User: The target is a GntR family transcriptional regulator from Acetobacteraceae.

Target sequence: MSTPQKTRLVSRSISDQLYDVLREQILNGEVGEGEPIRQDGIAAAFEISKIPVREALVRLQQDGLVSLHPKRGFFVTPLTRKEAEDVFHLRLLIEPEATALGAQSATEEDAKKAQACLEELESAVARQDPRRGVYNRLFHLALVQPAAGPTTIHVLTLLNVTADRYVRFHMHMQDIDTRANQEHRELMACWLAGNKREIEKLMRKHIQTTLDDLRGALK

Starting nanobody, numbered sequentially along the chain: DVQLVESGGGLVQAGGSLRLSCAASGFTFSNYAMYWGRQAPGKGREWVSGISANGEITAYASSVKGRFTISRDNAKNTLYLQMNNLKPEDTALYYCARRSGGFVRGGAAYWGQGTQVTVSS

Structure prediction before any mutation:
Amino acid sequence: MSTPQKTRLVSRSISDQLYDVLREQILNGEVGEGEPIRQDGIAAAFEISKIPVREALVRLQQDGLVSLHPKRGFFVTPLTRKEAEDVFHLRLLIEPEATALGAQSATEEDAKKAQACLEELESAVARQDPRRGVYNRLFHLALVQPAAGPTTIHVLTLLNVTADRYVRFHMHMQDIDTRANQEHRELMACWLAGNKREIEKLMRKHIQTTLDDLRGALK
Amino acid sequence: DVQLVESGGGLVQAGGSLRLSCAASGFTFSNYAMYWGRQAPGKGREWVSGISANGEITAYASSVKGRFTISRDNAKNTLYLQMNNLKPEDTALYYCARRSGGFVRGGAAYWGQGTQVTVSS
């Protein structure tokens, strides 16, 4: 019954690893949306207690990927047109300027990190990695990070995780990957040059093109 | 037991239309995204179209976009594919599919036996 008296640094926990696995399953559309998530089934399958399972589900709730209902427990949040539109419109309002400000504040080390993130994303696309949405978010966040405070990073992370769910539903259309790679290369070159207006234009175009593709499928 | 039973295939002239159906049973249909795929003789499987659980989000392969329409009726546990302006290259065995579902089962898919679509010149 002792109380910890020192700050402890922890390695990556079972709940962190589980969170990553469950998030990817939700983003890939592998989980049904209308039934309670069976925490005991997850705990049994991974041979762990329910504590890290519930911790992972709370994090997924914070991402908006699951919802908690008082009497029914956790559910996967449904895909909806209204949410897709809302998320992409918020990205259009915030992300172009945040990306341009990042370029203006970037150091050489920030630029090297962003270039490395782009190379990892391109590699993931080339090998058809089912997690390429993770690399996409890491690349876009690397462009924002040099100027962004923690609140901006948190908001853009939430928006990009949610958007990835709709994009992955679309990833069966291989043409999207090719165009997105070209747009990313163009954006990176412009970001390295520091041209604020052009960065905002390219970033708006990138987000809008993705939304237009989603709208075309929604017809 | 997940069951997916396709119907509505047949022989049709180029430029014609067909409507495929997929009757689903053994699971709560409205909880799952559904997909259509096809396989031409001697070729690999091709993803054709997908629809979200509530029907609000759809996606199409570029080869069929604008010609095919996916829909679902959750009250009847039925998935549909309206195929218009059919071309000879659309000739294939068409099947509906559902992802495995649940966090425990991984990414395996359930799919039906298929219904043959043959498009003549």

Expert: All structures and binding effects here are computed predictions, not laboratory measurements.

User: Does A59R, in the binder's CDR2, impair binding?

Expert: The starting design has no reliable placement on the target, so Ala59's contacts are unknown. Yes, predicted binding is impaired. The variant cannot be placed reliably either, leaving the cause unclear. The start remains the working design.

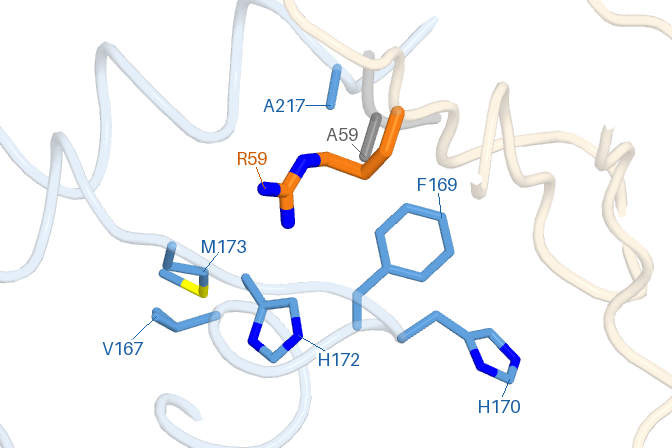
A59R near target Phe169, His170 and Met173, with the old side chain gray, the new one orange and target residues blue. These views use one predicted model apiece and draw its polar contacts as dashes; the text goes by what most predictions agree on, which may be fewer bonds.

User: Which direction does binding move with E56M in CDR2 plus F103Q in CDR3?

Expert: Neither original residue has known contacts. Predicted binding moves downward, and both changes are dropped. The pose stays uncertain, and neither can be blamed individually.

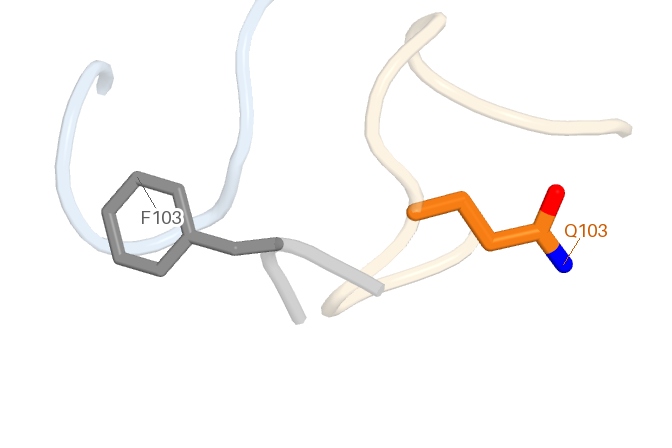
F103Q, with the old binder laid onto the new pose and no target residue close enough to draw.

User: Is V104T, in CDR3, likely to make the binder stickier?

Expert: Val104's partners are also unknown. Yes, the variant is predicted to be stickier, and it becomes the working design. It takes a definite pose, with Thr104 grazing target Gln25 and Phe46. Trading a methyl for a hydroxyl may suit a partly exposed position, though such light contacts explain little.

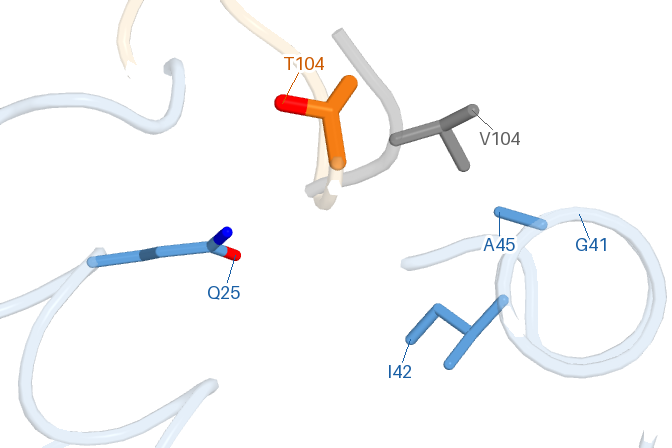
V104T with target Gln25, Ile42 and Ala45.

User: R105L replaces a CDR3 arginine that brushes target Ala45 and Phe46. Is this a better binder than the working design?

Expert: No, it is predicted to be far poorer, and its pose becomes uncertain. Those faint contacts do not account for so large a loss; perhaps the loop needs a charged, water-friendly side chain here. Arg105 stays.

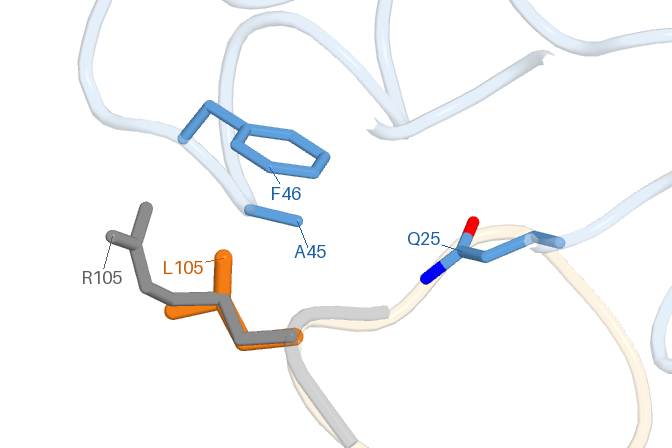
R105L with target Gln25, Ala45 and Phe46.

User: In CDR2, Ala59 rests against target Phe169 and His170, while Gly106 in CDR3 just reaches target Glu30. Do A59V and G106P together tend to improve or spoil binding?

Expert: They tend to improve it in the predictions, and both are kept. Val59 retains alanine's partners and adds target Met173, while Pro106 skims target Gln25 and Glu30. Binder Ala33 now meets target Phe169, and binder Ser100 trades a hydrogen bond to target Glu30 for packing against Glu30 and Val31. Binder Thr58 and Arg99 lose contacts. Valine may fill a hydrophobic gap and proline may stiffen the loop, but their contributions cannot be separated.

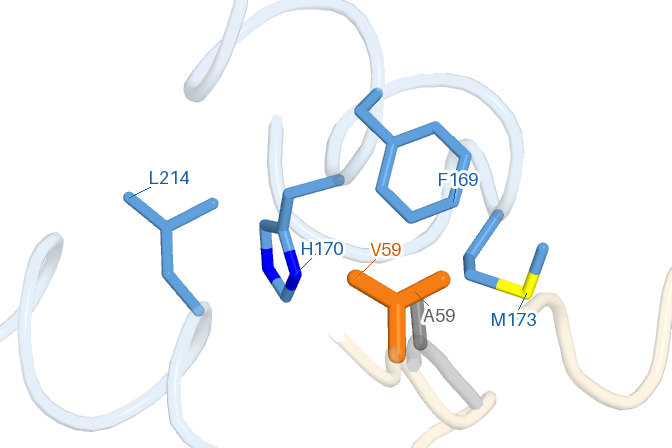
A59V with target Phe169, His170 and Met173.

User: In CDR2, Ala53 lightly touches target Glu33, and Asn54 hydrogen-bonds to the backbone of target Leu79. Do A53R and N54V make the association less stable?

Expert: Yes, the modelled association becomes far less stable, with no dependable pose, so neither is kept. Valine's side chain cannot make asparagine's hydrogen bond, and arginine may crowd the loop. Either or both could be responsible.

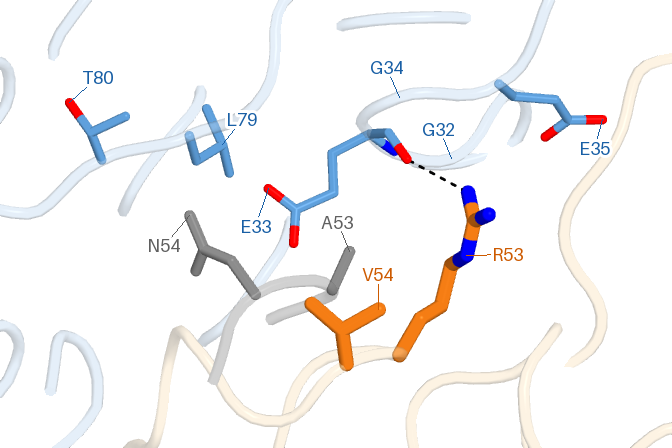
A53R and N54V with target Glu33, Leu79 and Thr80.

User: Ile57 in CDR2 nestles among target Thr80, Arg81, Tyr166 and Phe169, and Ser100 in CDR3 lies against target Glu30 and Val31. Does I57Y with S100E impair binding?

Expert: Yes, predicted binding is severely impaired, and the binder has no clear placement. Tyrosine may be too bulky, and glutamate may be repelled by target Glu30, but this design cannot distinguish the two. Both are dropped.

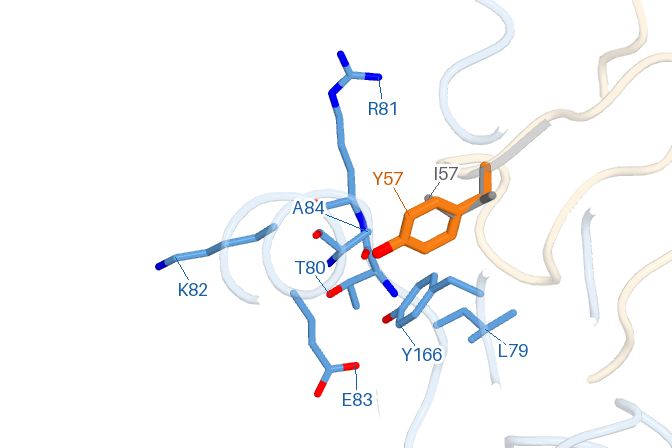
I57Y, with the variant laid onto the earlier design's pose, near target Thr80, Arg81 and Tyr166.

User: Ala109, in CDR3, makes no lasting contact with the target. Which direction does binding move with A109I?

Expert: Upward, by prediction, so Ile109 joins the working design. It makes no lasting contact either, while binder Ala33 leaves target Phe169 and binder Gly107 loses its backbone hydrogen bond to target Glu30. The contacts do not explain the gain; isoleucine might support the loop's shape.

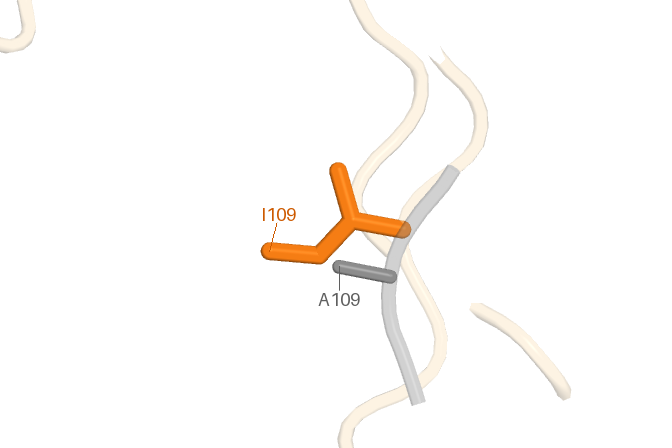
A109I, with no target residue near enough to draw.

User: Tyr35, in CDR1, presses against target Phe169 and Met173. Is Y35Q likely to make the binder stickier?

Expert: No, it is expected to be much less sticky, and no trustworthy pose emerges. Flexible, polar glutamine is probably a poor substitute for a broad ring against these hydrophobic residues. Tyr35 stays.

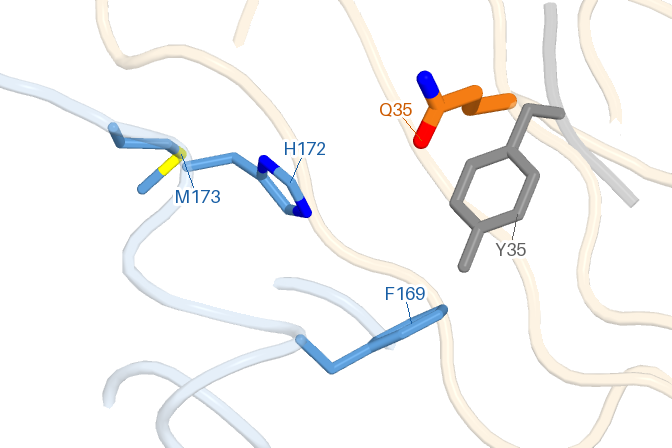
Y35Q with target Phe169, His172 and Met173.

User: Glu56, in CDR2, leans on target Arg81 and hydrogen-bonds to it through both backbone and side chain. Is the E56D version a better binder?

Expert: No, the two are predicted to be on par, so Glu56 stays. Asp56 still touches target Arg81 and bonds to its backbone, although its own backbone bond is lost, as is binder Asn54's bond to target Leu79. The shorter acid apparently does much the same job.

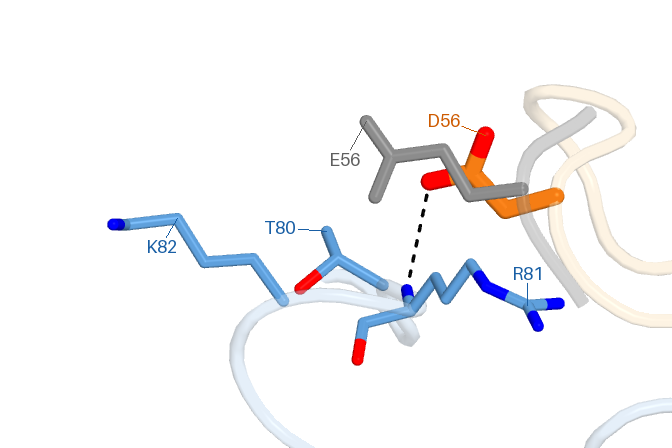
E56D with target Thr80, Arg81 and Lys82.

User: Gly50, in CDR2, only grazes target Phe169 and Met173. Does G50R tend to improve or spoil binding?

Expert: It tends to spoil predicted binding and is dropped. Arg50 packs against both residues and hydrogen-bonds to the backbone of target Phe169, while binder Ile57 reaches target Leu79. However, binder Tyr35, Ser52 and Glu56 lose their packing with target Phe169, Leu79 and Arg81, respectively. The long side chain seems to gain contacts at its neighbors' expense.

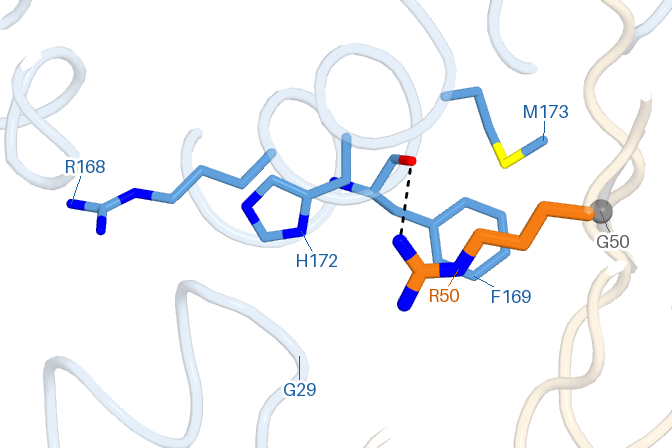
G50R with target Phe169, His172 and Met173.

User: Binder Ile57 still sits among target Thr80, Arg81, Tyr166 and Phe169. Does I57Y alone make the association less stable?

Expert: Yes, the computed association is less stable, so Ile57 stays. Tyr57 contacts target Leu79, Tyr166 and Phe169 and bonds to Tyr166's backbone. Binder Asn31 and Pro106 gain packing, but binder Asn54 and Glu56 lose their bonds to the target's backbone at Leu79 and Arg81. The larger ring probably displaces CDR2. The steeper drop with S100E suggests that glutamate adds harm, although that design also lacks Ile109.

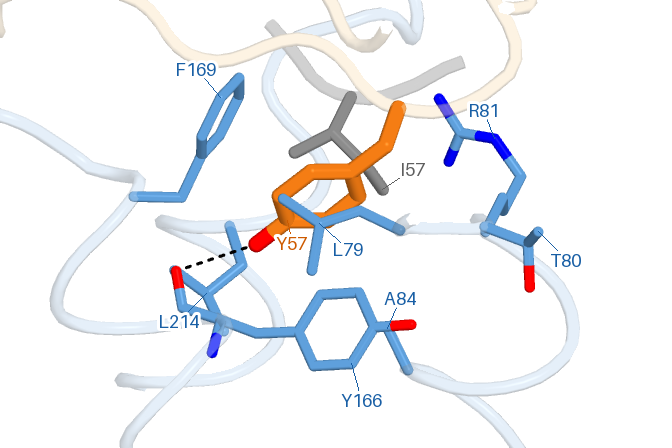
I57Y with target Leu79, Arg81, Tyr166 and Phe169.

User: Does Y35L impair binding, given that binder Tyr35 lies against target Phe169 and Met173?

Expert: Yes, predicted binding is impaired, and tyrosine is retained. Leu35 holds no steady contact with the target, though binder Pro106 settles against target Gln25. Hydrophobicity alone seems insufficient without tyrosine's reach.

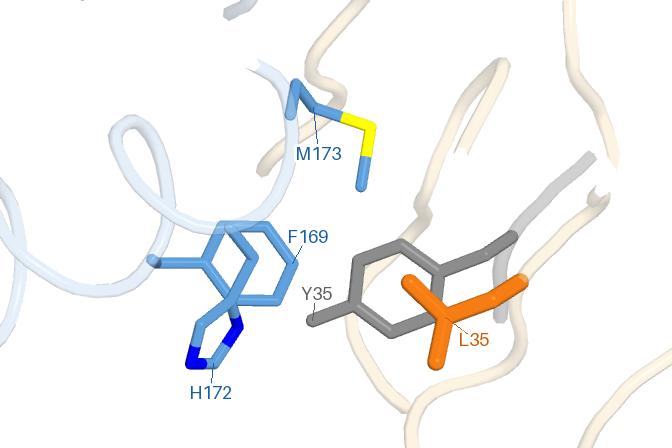
Y35L with target Phe169, His172 and Met173.

User: Asn31, in CDR1, shares a backbone-to-backbone hydrogen bond with target Glu33. Which direction does binding move with N31Y?

Expert: Predicted binding moves upward, and the change is carried forward. Tyr31 preserves that bond and also lies against target Gly34 and Glu35. Binder Gly107 regains its bond to target Glu30, while binder Glu56, Ser100 and Phe103 shed some packing. The ring likely helps by covering a target loop where glycine leaves the backbone accessible.

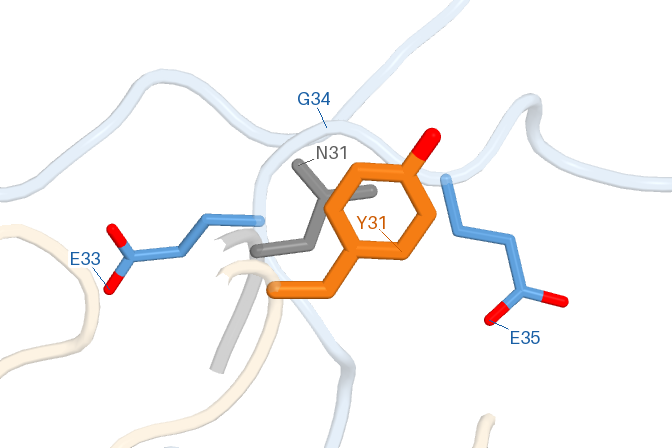
N31Y with target Glu33, Gly34 and Glu35.

User: Binder Tyr35 now touches target Phe169, His172 and Met173. Is Y35H likely to make the binder stickier?

Expert: No, it is predicted to be far less sticky and is dropped. His35 keeps only target Phe169, which binder Ala33 also reaches. Binder Val59 loses target Met173, and binder Arg99 no longer packs against target His172. A smaller, more polar ring apparently cannot hold this cluster together.

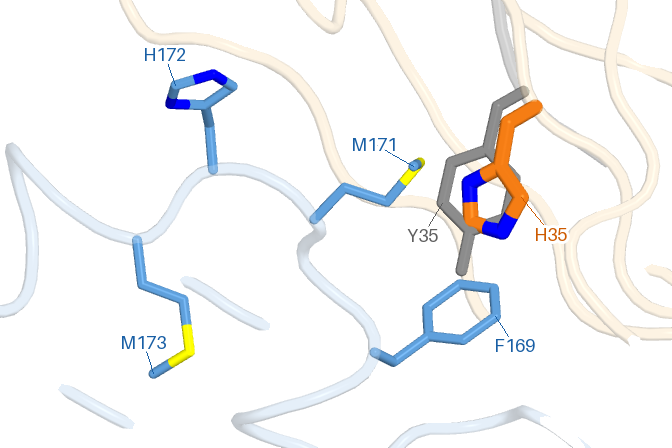
Y35H with target Phe169, His172 and Met173.

User: Which design ranks best overall, and what does this target want from a binder?

Expert: The best carries N31Y, A59V, V104T, G106P and A109I. It is predicted to bind far better than the start, with a confidently modelled interface.

Its sequence: DVQLVESGGGLVQAGGSLRLSCAASGFTFSYYAMYWGRQAPGKGREWVSGISANGEITVYASSVKGRFTISRDNAKNTLYLQMNNLKPEDTALYYCARRSGGFTRPGAIYWGQGTQVTVSS

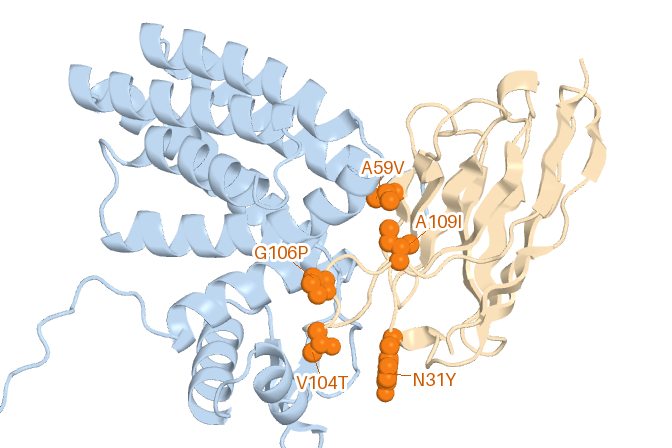
The whole final complex, with the target pale blue, the binder pale orange and side chains that differ from the start as orange spheres.

The predictions favor closely fitted hydrophobic side chains around target Phe169 and Met173: the binder's tyrosine at 35, isoleucine at 57 and valine at 59 (tested only alongside Pro106), joined by framework Trp47. Beside them, they favor asparagine at binder position 54 and either acid at 56, where side chains can hydrogen-bond to the target's backbone.

Along the target loop from Glu30 to Glu35, they favor tyrosine at binder position 31, with binder Gly101, Gly102 and Gly107 making backbone hydrogen bonds to Glu30. Binder Phe103 occupies a hydrophobic patch that includes target Leu22, Ile26, Val31, Ile37 and Ile42. CDR3 also fares better with Thr104, Arg105 and Ile109, despite their little or no direct contact.

The predictions argue against bulky replacements at binder positions 50 and 57, shorter side chains at 35, arginine at 59, leucine at 105 and, less certainly, an acid at 100 facing target Glu30.